User: The target is a PqqD family protein from Bacillota, and its surface mixes hydrophobic side chains with charged and polar ones. How does a 64-residue minibinder cover the first kind while satisfying the second?

Target sequence: MEPIASPTRSDLLQKINEKKYRVNSDYLLREIAGEYAIIPVGTACQISNAVMVPNDTAAFLWNAFQQPRTISEVVAQALEEYEAAEDTIQNSALNFVHDTLRYALLEEVISL

Starting binder: PILLEGGVLEIIEKDGKEYYQVINKKTGRIQMEDPVSKMSEETAIDFAKYFLENDYDKDKFFLN

In silico complex, binder last:
């Protein structure tokens, strides 16, 4: 009999899902002619002049994080719009949060 | 360094900035490398555990 393993996948996701995130207000999402663009404003213009073009999934997740929200809350919202499996949506949301955090497009909300 | 299931997380320095670097022990590849200034250690550990468990390819970026 093998020893009991580490905490379950559900336990690990709970820790990540308990934190709230919010988009950095130095970037705005706009829809132009049916396409989304993330546009740096204010001090962010000094970092980049390029317009960032998210795919439809990234644009949805960006809008969902306009207010401080957890990944669990955003996943529940996404399940109403997408026909993907919950695990697929969960992974997409985790990847979005990780990628946007590393580029300062998203921020952890520490004091709630 | 922090020992994780499937990998090791440590802080490295590149160009005067500190990064969380996670090495996948199975593949020897960098699983994750993120600026310390952009996420807490707890958040970095949690993402590292998740990415190591799921064999995730970290190279995707949302910009076109």
């Amino acid at each position: 009999m093998e020893p009991i393993a580490s905490p379950t996948r559900s336990d690990l996701l709970q820790k990540i899902n308990e934190k709230k995130y919010r988009v950095n207000s130095d970037y705005l999402l706009r829809e132009i002619a049916g396409e989304y663009a993330i546009i740096p404003v204010g001090t962010a213009c000094q970092i980049s002049n390029a317009v960032m073009v998210p795919n439809d999934t990234a644009a949805f997740l960006w809008n969902a994080f306009q207010q401080p929200r957890t990944i669990s809350e955003v996943v529940a919202q996404a399940l109403e719009e997408y026909e993907a499996a919950e695990d697929t949506i969960q992974n997409s949301a985790l990847n979005f949060v990780h990628d946007t955090l590393r580029y300062a497009l998203l921020e952890e909300v520490i004091s709630l | 360094p922090i020992l994780l299931e499937g990998g090791v997380l440590e802080i490295i320095e590149k160009d005067g900035k500190e990064y969380y670097q996670v090495i996948n022990k199975k593949t020897g590849r960098i699983q994750m490398e993120d600026p310390v200034s952009k996420m807490s250690e707890e958040t970095a550990i949690d993402f590292a555990k998740y990415f190591l468990e799921n064999d995730y390819d970290k190279d995707k970026f949302f910009l076109n």

Expert: Burying hydrophobic surface generally helps, while burying a polar group without a partner carries a cost. Every structure and binding outcome here comes from computation, with no experimental measurement behind it. Each step is compared with the current lead, initially the starting binder, which cannot be placed reliably on the target.

User: What does K49E, in the binder's helix, do?

Expert: Computed binding goes up, and this becomes the current lead. The binder now adopts a defined pose, with E49 forming a salt bridge to target K15. Reversing the charge plausibly turns repulsion into attraction.

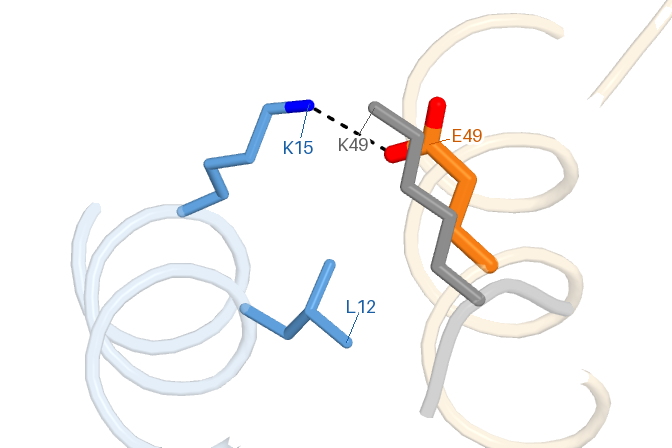
K49E beside target L12 and K15, with the old side chain gray, the new one orange and target residues blue. Only one of the repeated predictions is pictured each time, with dashes for its possible hydrogen bonds; the description keeps to bonds found in a majority of the models.

User: What about E33H in the fourth strand, with F61Q in the C-terminal loop?

Expert: The pair is predicted to be tolerated, and the lead stays. Binder F61 lay against target T57, A58, S92, N95 and F96, whereas Q61 only grazes target D99. H33 loses a backbone hydrogen bond to target R102. The pose shifts, and new contacts from binder K38 to target E107 and E108 may compensate.

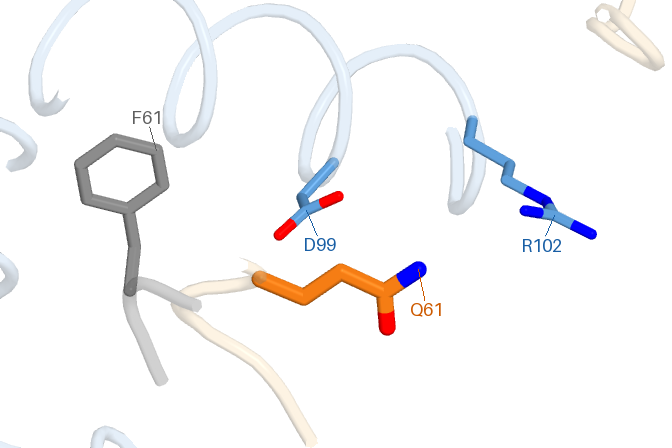
F61Q with target D99 and R102, the old binder overlaid on the new pose.

User: And Y56F, which removes a loop hydroxyl?

Expert: Computed binding is essentially unchanged, so Y56 stays. Phenylalanine rests against target N95, which tyrosine only brushed, but binder K58 loses its salt bridge to target D99. Gains and losses seem to cancel.

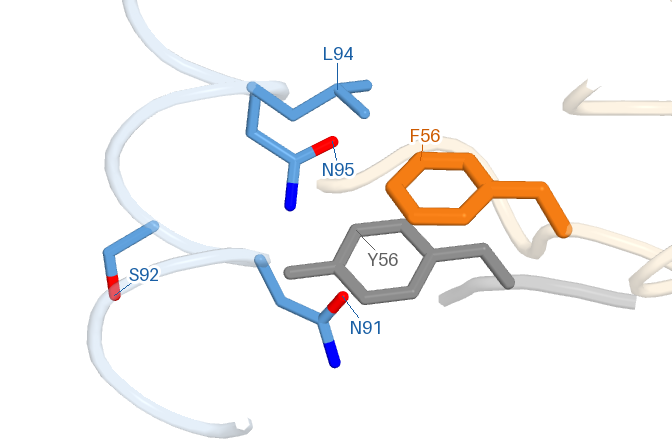
Y56F with target N91, S92, L94 and N95.

User: How do the loop substitutions K38T and L63F fare together?

Expert: The modelled interface improves greatly, and both are carried forward. L63 touched target V53, while F63 reaches a largely hydrophobic patch of target I38, M52, P54, A58, T100 and L105. Binder position 38 trades target A104 for R102, and binder F62 gains a backbone hydrogen bond with target N55. Burial of the new ring is a likely contributor, though this step isolates neither substitution.

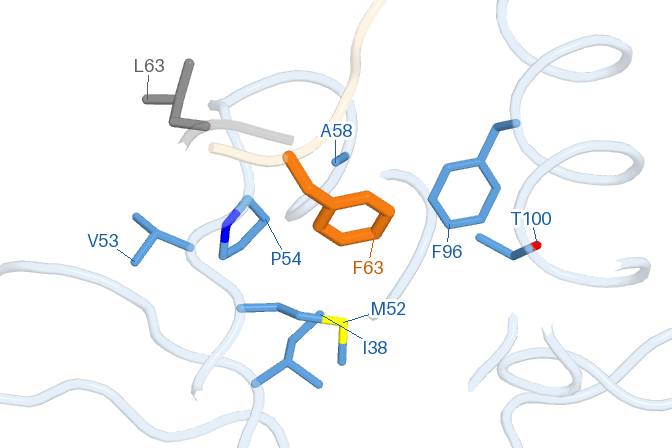
L63F among target I38, M52, V53, P54, A58, F96 and T100.

User: What follows from E53D in the helix and K60E in the loop?

Expert: This variant is expected to be a stronger binder and becomes the current lead. D53 touches target L12, as E53 did. K60 hydrogen-bonded to target S92; E60 sits against that serine and bonds to both it and target N95. The visible change is at position 60, although either substitution could contribute.

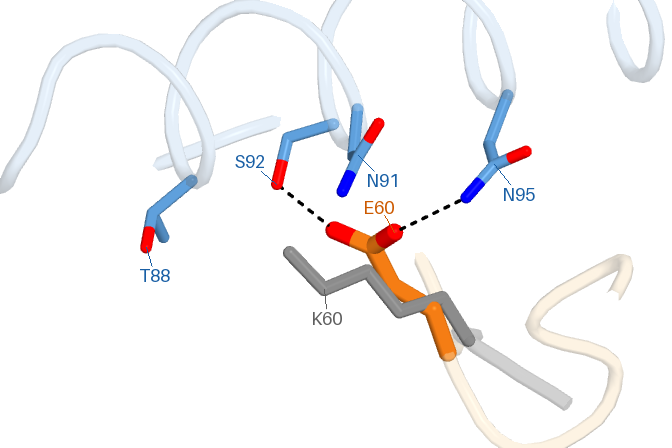
K60E with target T88, N91, S92 and N95.

User: Suppose the loop takes E60T and F62S.

Expert: Computed binding goes down, so neither is kept. In the lead, binder F62 occupies the site F61 once held, contacting target T57, A58, S92, N95, F96 and D99. Serine offers only a backbone hydrogen bond to target S92, and T60 loses glutamate's hydrogen bonds. Both side chains may be too short.

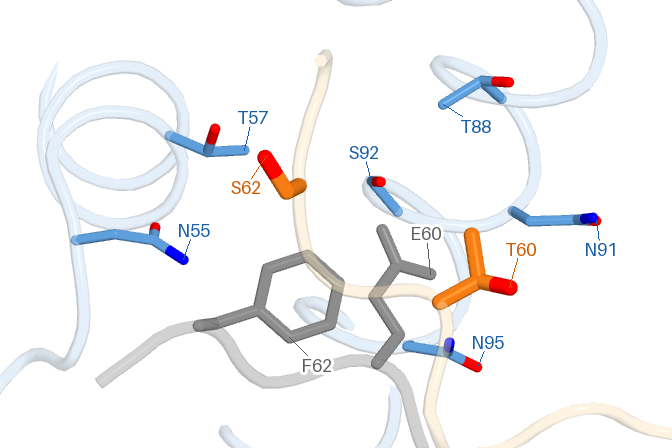
F62S and E60T near target N55, T57, S92 and N95, the old binder overlaid on the new pose.

User: What about E60K alone?

Expert: It is predicted to be damaging, and E60 stays. Lysine merely skims target S92, losing the hydrogen bonds to it and to target N95. With binder D53 unchanged, this shows that glutamate matters in its own right, perhaps as a hydrogen-bond acceptor.

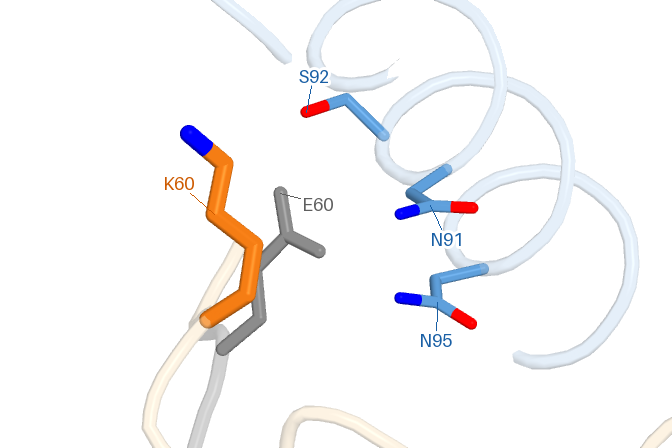
E60K with target N91, S92 and N95.

User: And V22F, in the third strand?

Expert: The modelled interface deteriorates sharply, so V22 remains. Neither side chain makes lasting contact with the target, yet binder M39 leaves target L101 and R102, and the two N-termini come together. Direct contacts do not explain this; the bulky ring may disturb the binder's own packing.

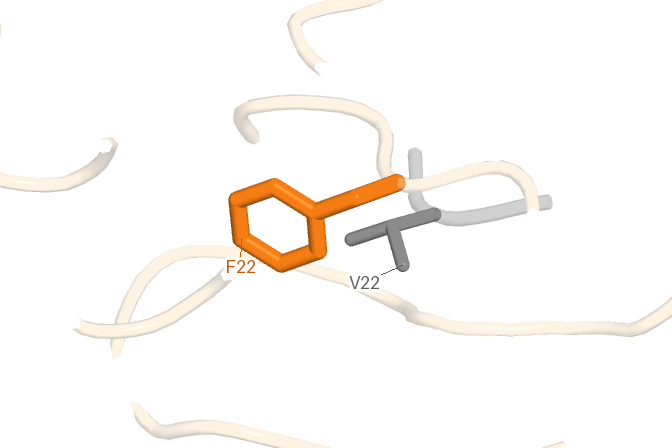
V22F, with no target residue close enough to be drawn.

User: What happens with T43V and F47S in the helix?

Expert: The result is expected to be a far weaker binder and is dropped. T43 touched target K19 and hydrogen-bonded to target E108, while F47 nestled against target I16, L94 and H98. Without the hydroxyl and the ring, no reliable pose remains. This helix face probably anchors the binder, but the two losses cannot be separated.

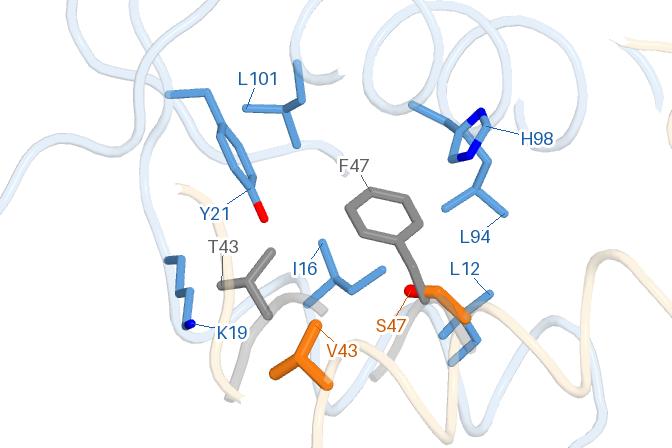
T43V and F47S with target residues including I16, K19, L94 and H98.

User: How about two glutamines, T38Q and D53Q?

Expert: Computed binding goes down, leaving the lead as it is. Q38 contacts target A104 instead of R102, and binder M39 also loses that arginine. Q53 still touches target L12 but removes a negative charge from a helix facing basic residues. Either change could be responsible.

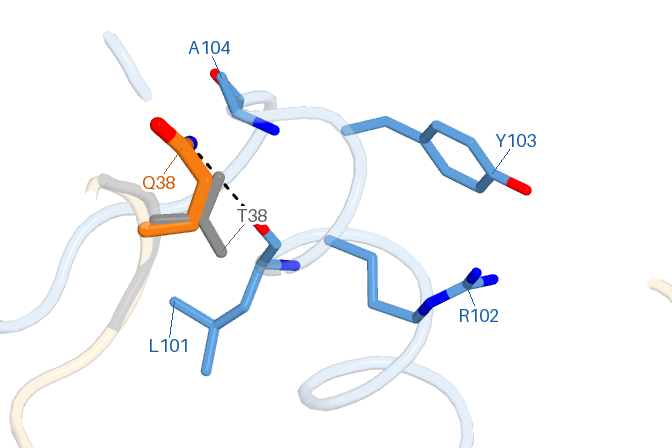
T38Q with target L101, R102, Y103 and A104.

User: What does P35D do in the fourth strand?

Expert: It is predicted to be damaging and is not kept. Proline lightly touched target R102, but aspartate finds no steady partner despite its complementary charge. Binder M39 loses target R102, and binder Y50 loses target I16. Proline may matter mainly for local shape.

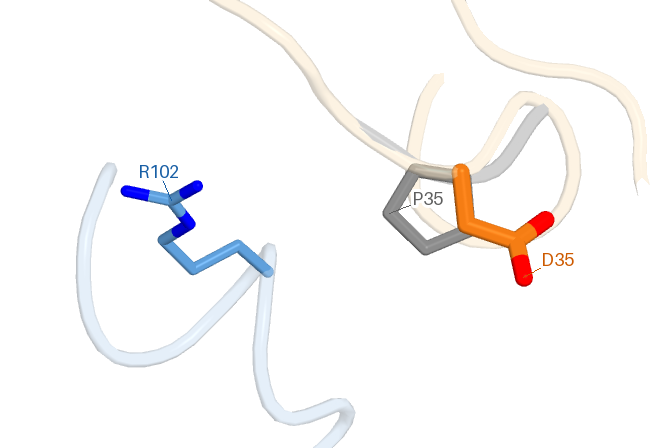
P35D with target R102.

User: And F62I in the loop?

Expert: Computed binding goes down steeply, so F62 stays. Isoleucine keeps the backbone bond to target N55 and contact with target A58, F96 and D99, but no longer reaches target T57, S92 or N95. Binder E60 also loses its bond to that serine. Hydrophobicity alone seems insufficient here without the ring's breadth.

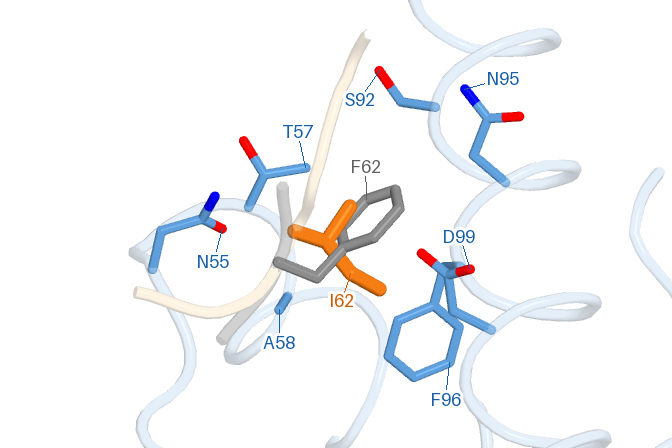
F62I among target N55, T57, A58, S92, N95, F96 and D99.

User: What about N64F, at the binder's C-terminus?

Expert: The modelled interface deteriorates, and N64 is retained. The ring reaches target I38, P54 and T100, but the backbone hydrogen bond with target V53 disappears. Binder F63 already covers that patch in the lead, so another ring may add little while pulling the backbone away.

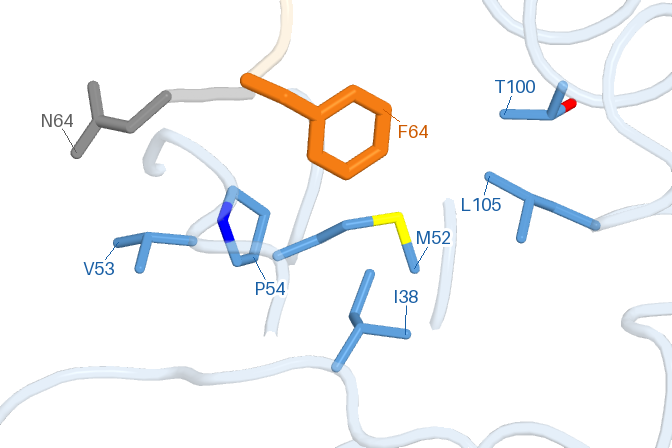
N64F with target I38, M52, V53, P54, T100 and L105.

User: How does E42Y in the helix combine with E60K?

Expert: The pair is predicted to be strongly damaging and is set aside. Y42 gives up a salt bridge to target K19 for a glancing contact. K60 bonds to target S92 but not N95. The drop exceeds that for E60K alone, suggesting that replacing binder E42 adds a cost.

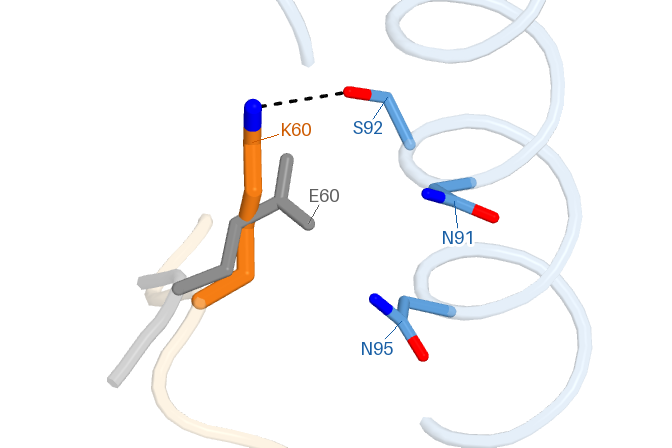
E60K beside target N91, S92 and N95.

User: And E42R with F62E?

Expert: This is expected to be a much weaker binder, so the lead holds. R42 puts a positive charge near target K19. E62 contacts target N55 but abandons the site the ring filled, and the pose shifts. Repulsion and lost burial probably both contribute.

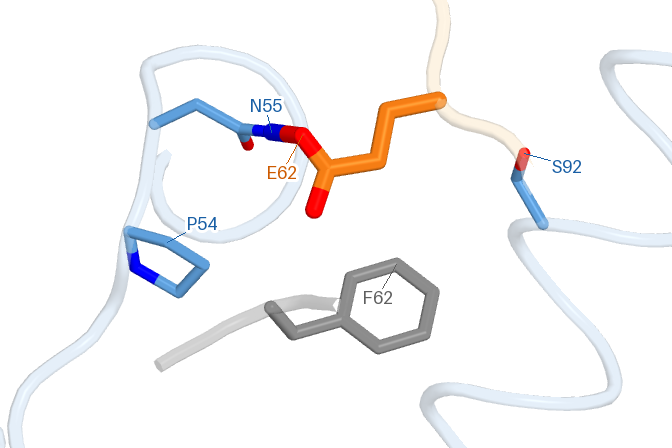
F62E with target P54, N55 and S92, the old binder overlaid on the new pose.

User: What does F61Q do by itself in the current lead?

Expert: It is predicted to be advantageous and is carried forward. Both residues make a backbone hydrogen bond to target N55. Binder Y56 now touches and hydrogen-bonds to target N95, while binder E60 loses its bond there. Unlike in the earlier step with F61Q, binder F62 already fills the aromatic site, so position 61 is probably exposed and better suited to a polar side chain.

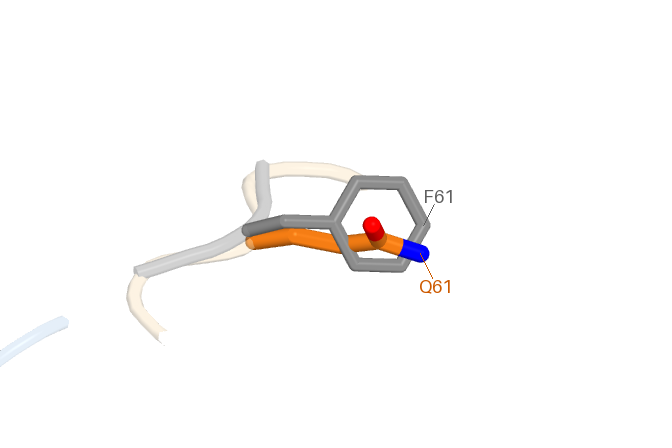
F61Q, with no target residue near enough to be drawn.

User: How does E60T fare alone?

Expert: Computed binding goes down, and E60 stays. Glutamate touched and hydrogen-bonded to target S92, whereas threonine makes no persistent contact. It can form hydrogen bonds too, but presumably lacks the reach.

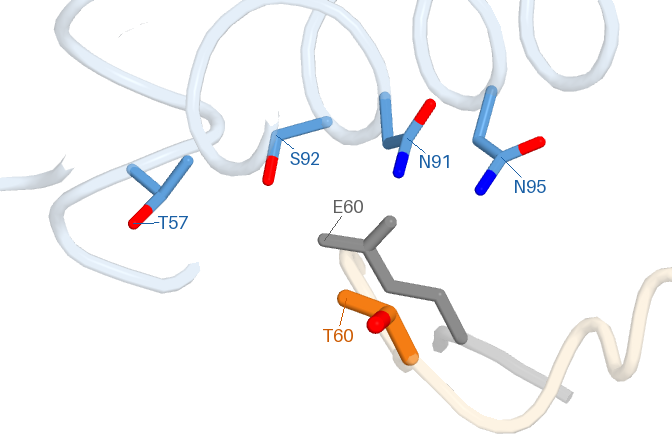
E60T with target T57, N91, S92 and N95.

User: What about P35Y?

Expert: The modelled interface deteriorates markedly, so P35 remains. Tyrosine spreads over target R102, Y103 and A104, yet binder E33, D34 and T38 all lose their contacts with that arginine. As with aspartate, replacing proline appears to disturb nearby residues, and the extra contact does not repay the loss.

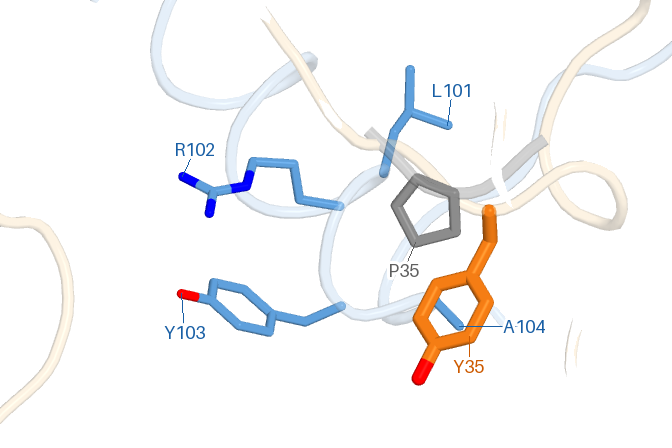
P35Y with target L101, R102, Y103 and A104.

User: Which design ranks highest overall?

Expert: It carries K38T, K49E, E53D, K60E, F61Q and L63F. Its interface is confidently modelled, and it is expected to be a far stronger binder than the start.

Its sequence: PILLEGGVLEIIEKDGKEYYQVINKKTGRIQMEDPVSTMSEETAIDFAEYFLDNDYDKDEQFFN

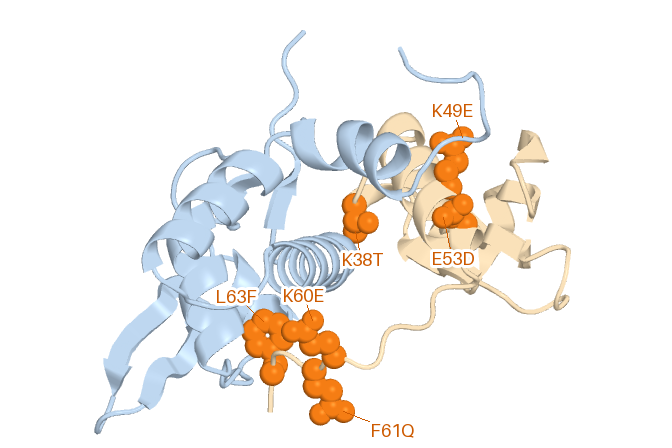
The whole final complex, with the target pale blue, the binder pale orange and side chains that differ from the start as orange spheres.

User: So what does this target want from a binder?

Expert: The predictions favor two aromatic anchors in the binder's C-terminal loop: F62 against target T57, A58 and F96, and F63 against target I38, P54, T100 and L105. Around them, they favor backbone hydrogen bonds to target V53 and N55, a glutamate at binder position 60 reaching target S92, and a polar glutamine at binder position 61.

Along the binder's helix, F47, Y50 and F51 together cover target I16, L94 and H98, and T43 hydrogen-bonds to target E108. Acidic side chains at binder positions 42, 46 and 49 complement target K15 and K19. Binder E33, D34, T38 and M39 gather around target R102.

The predictions disfavor shrinking binder F62, removing the T43 hydroxyl and F47 ring together, or placing lysine at binder positions 49 or 60. They also argue against replacing binder P35 or adding rings at binder positions 22 and 64, where new contacts come at the expense of established ones.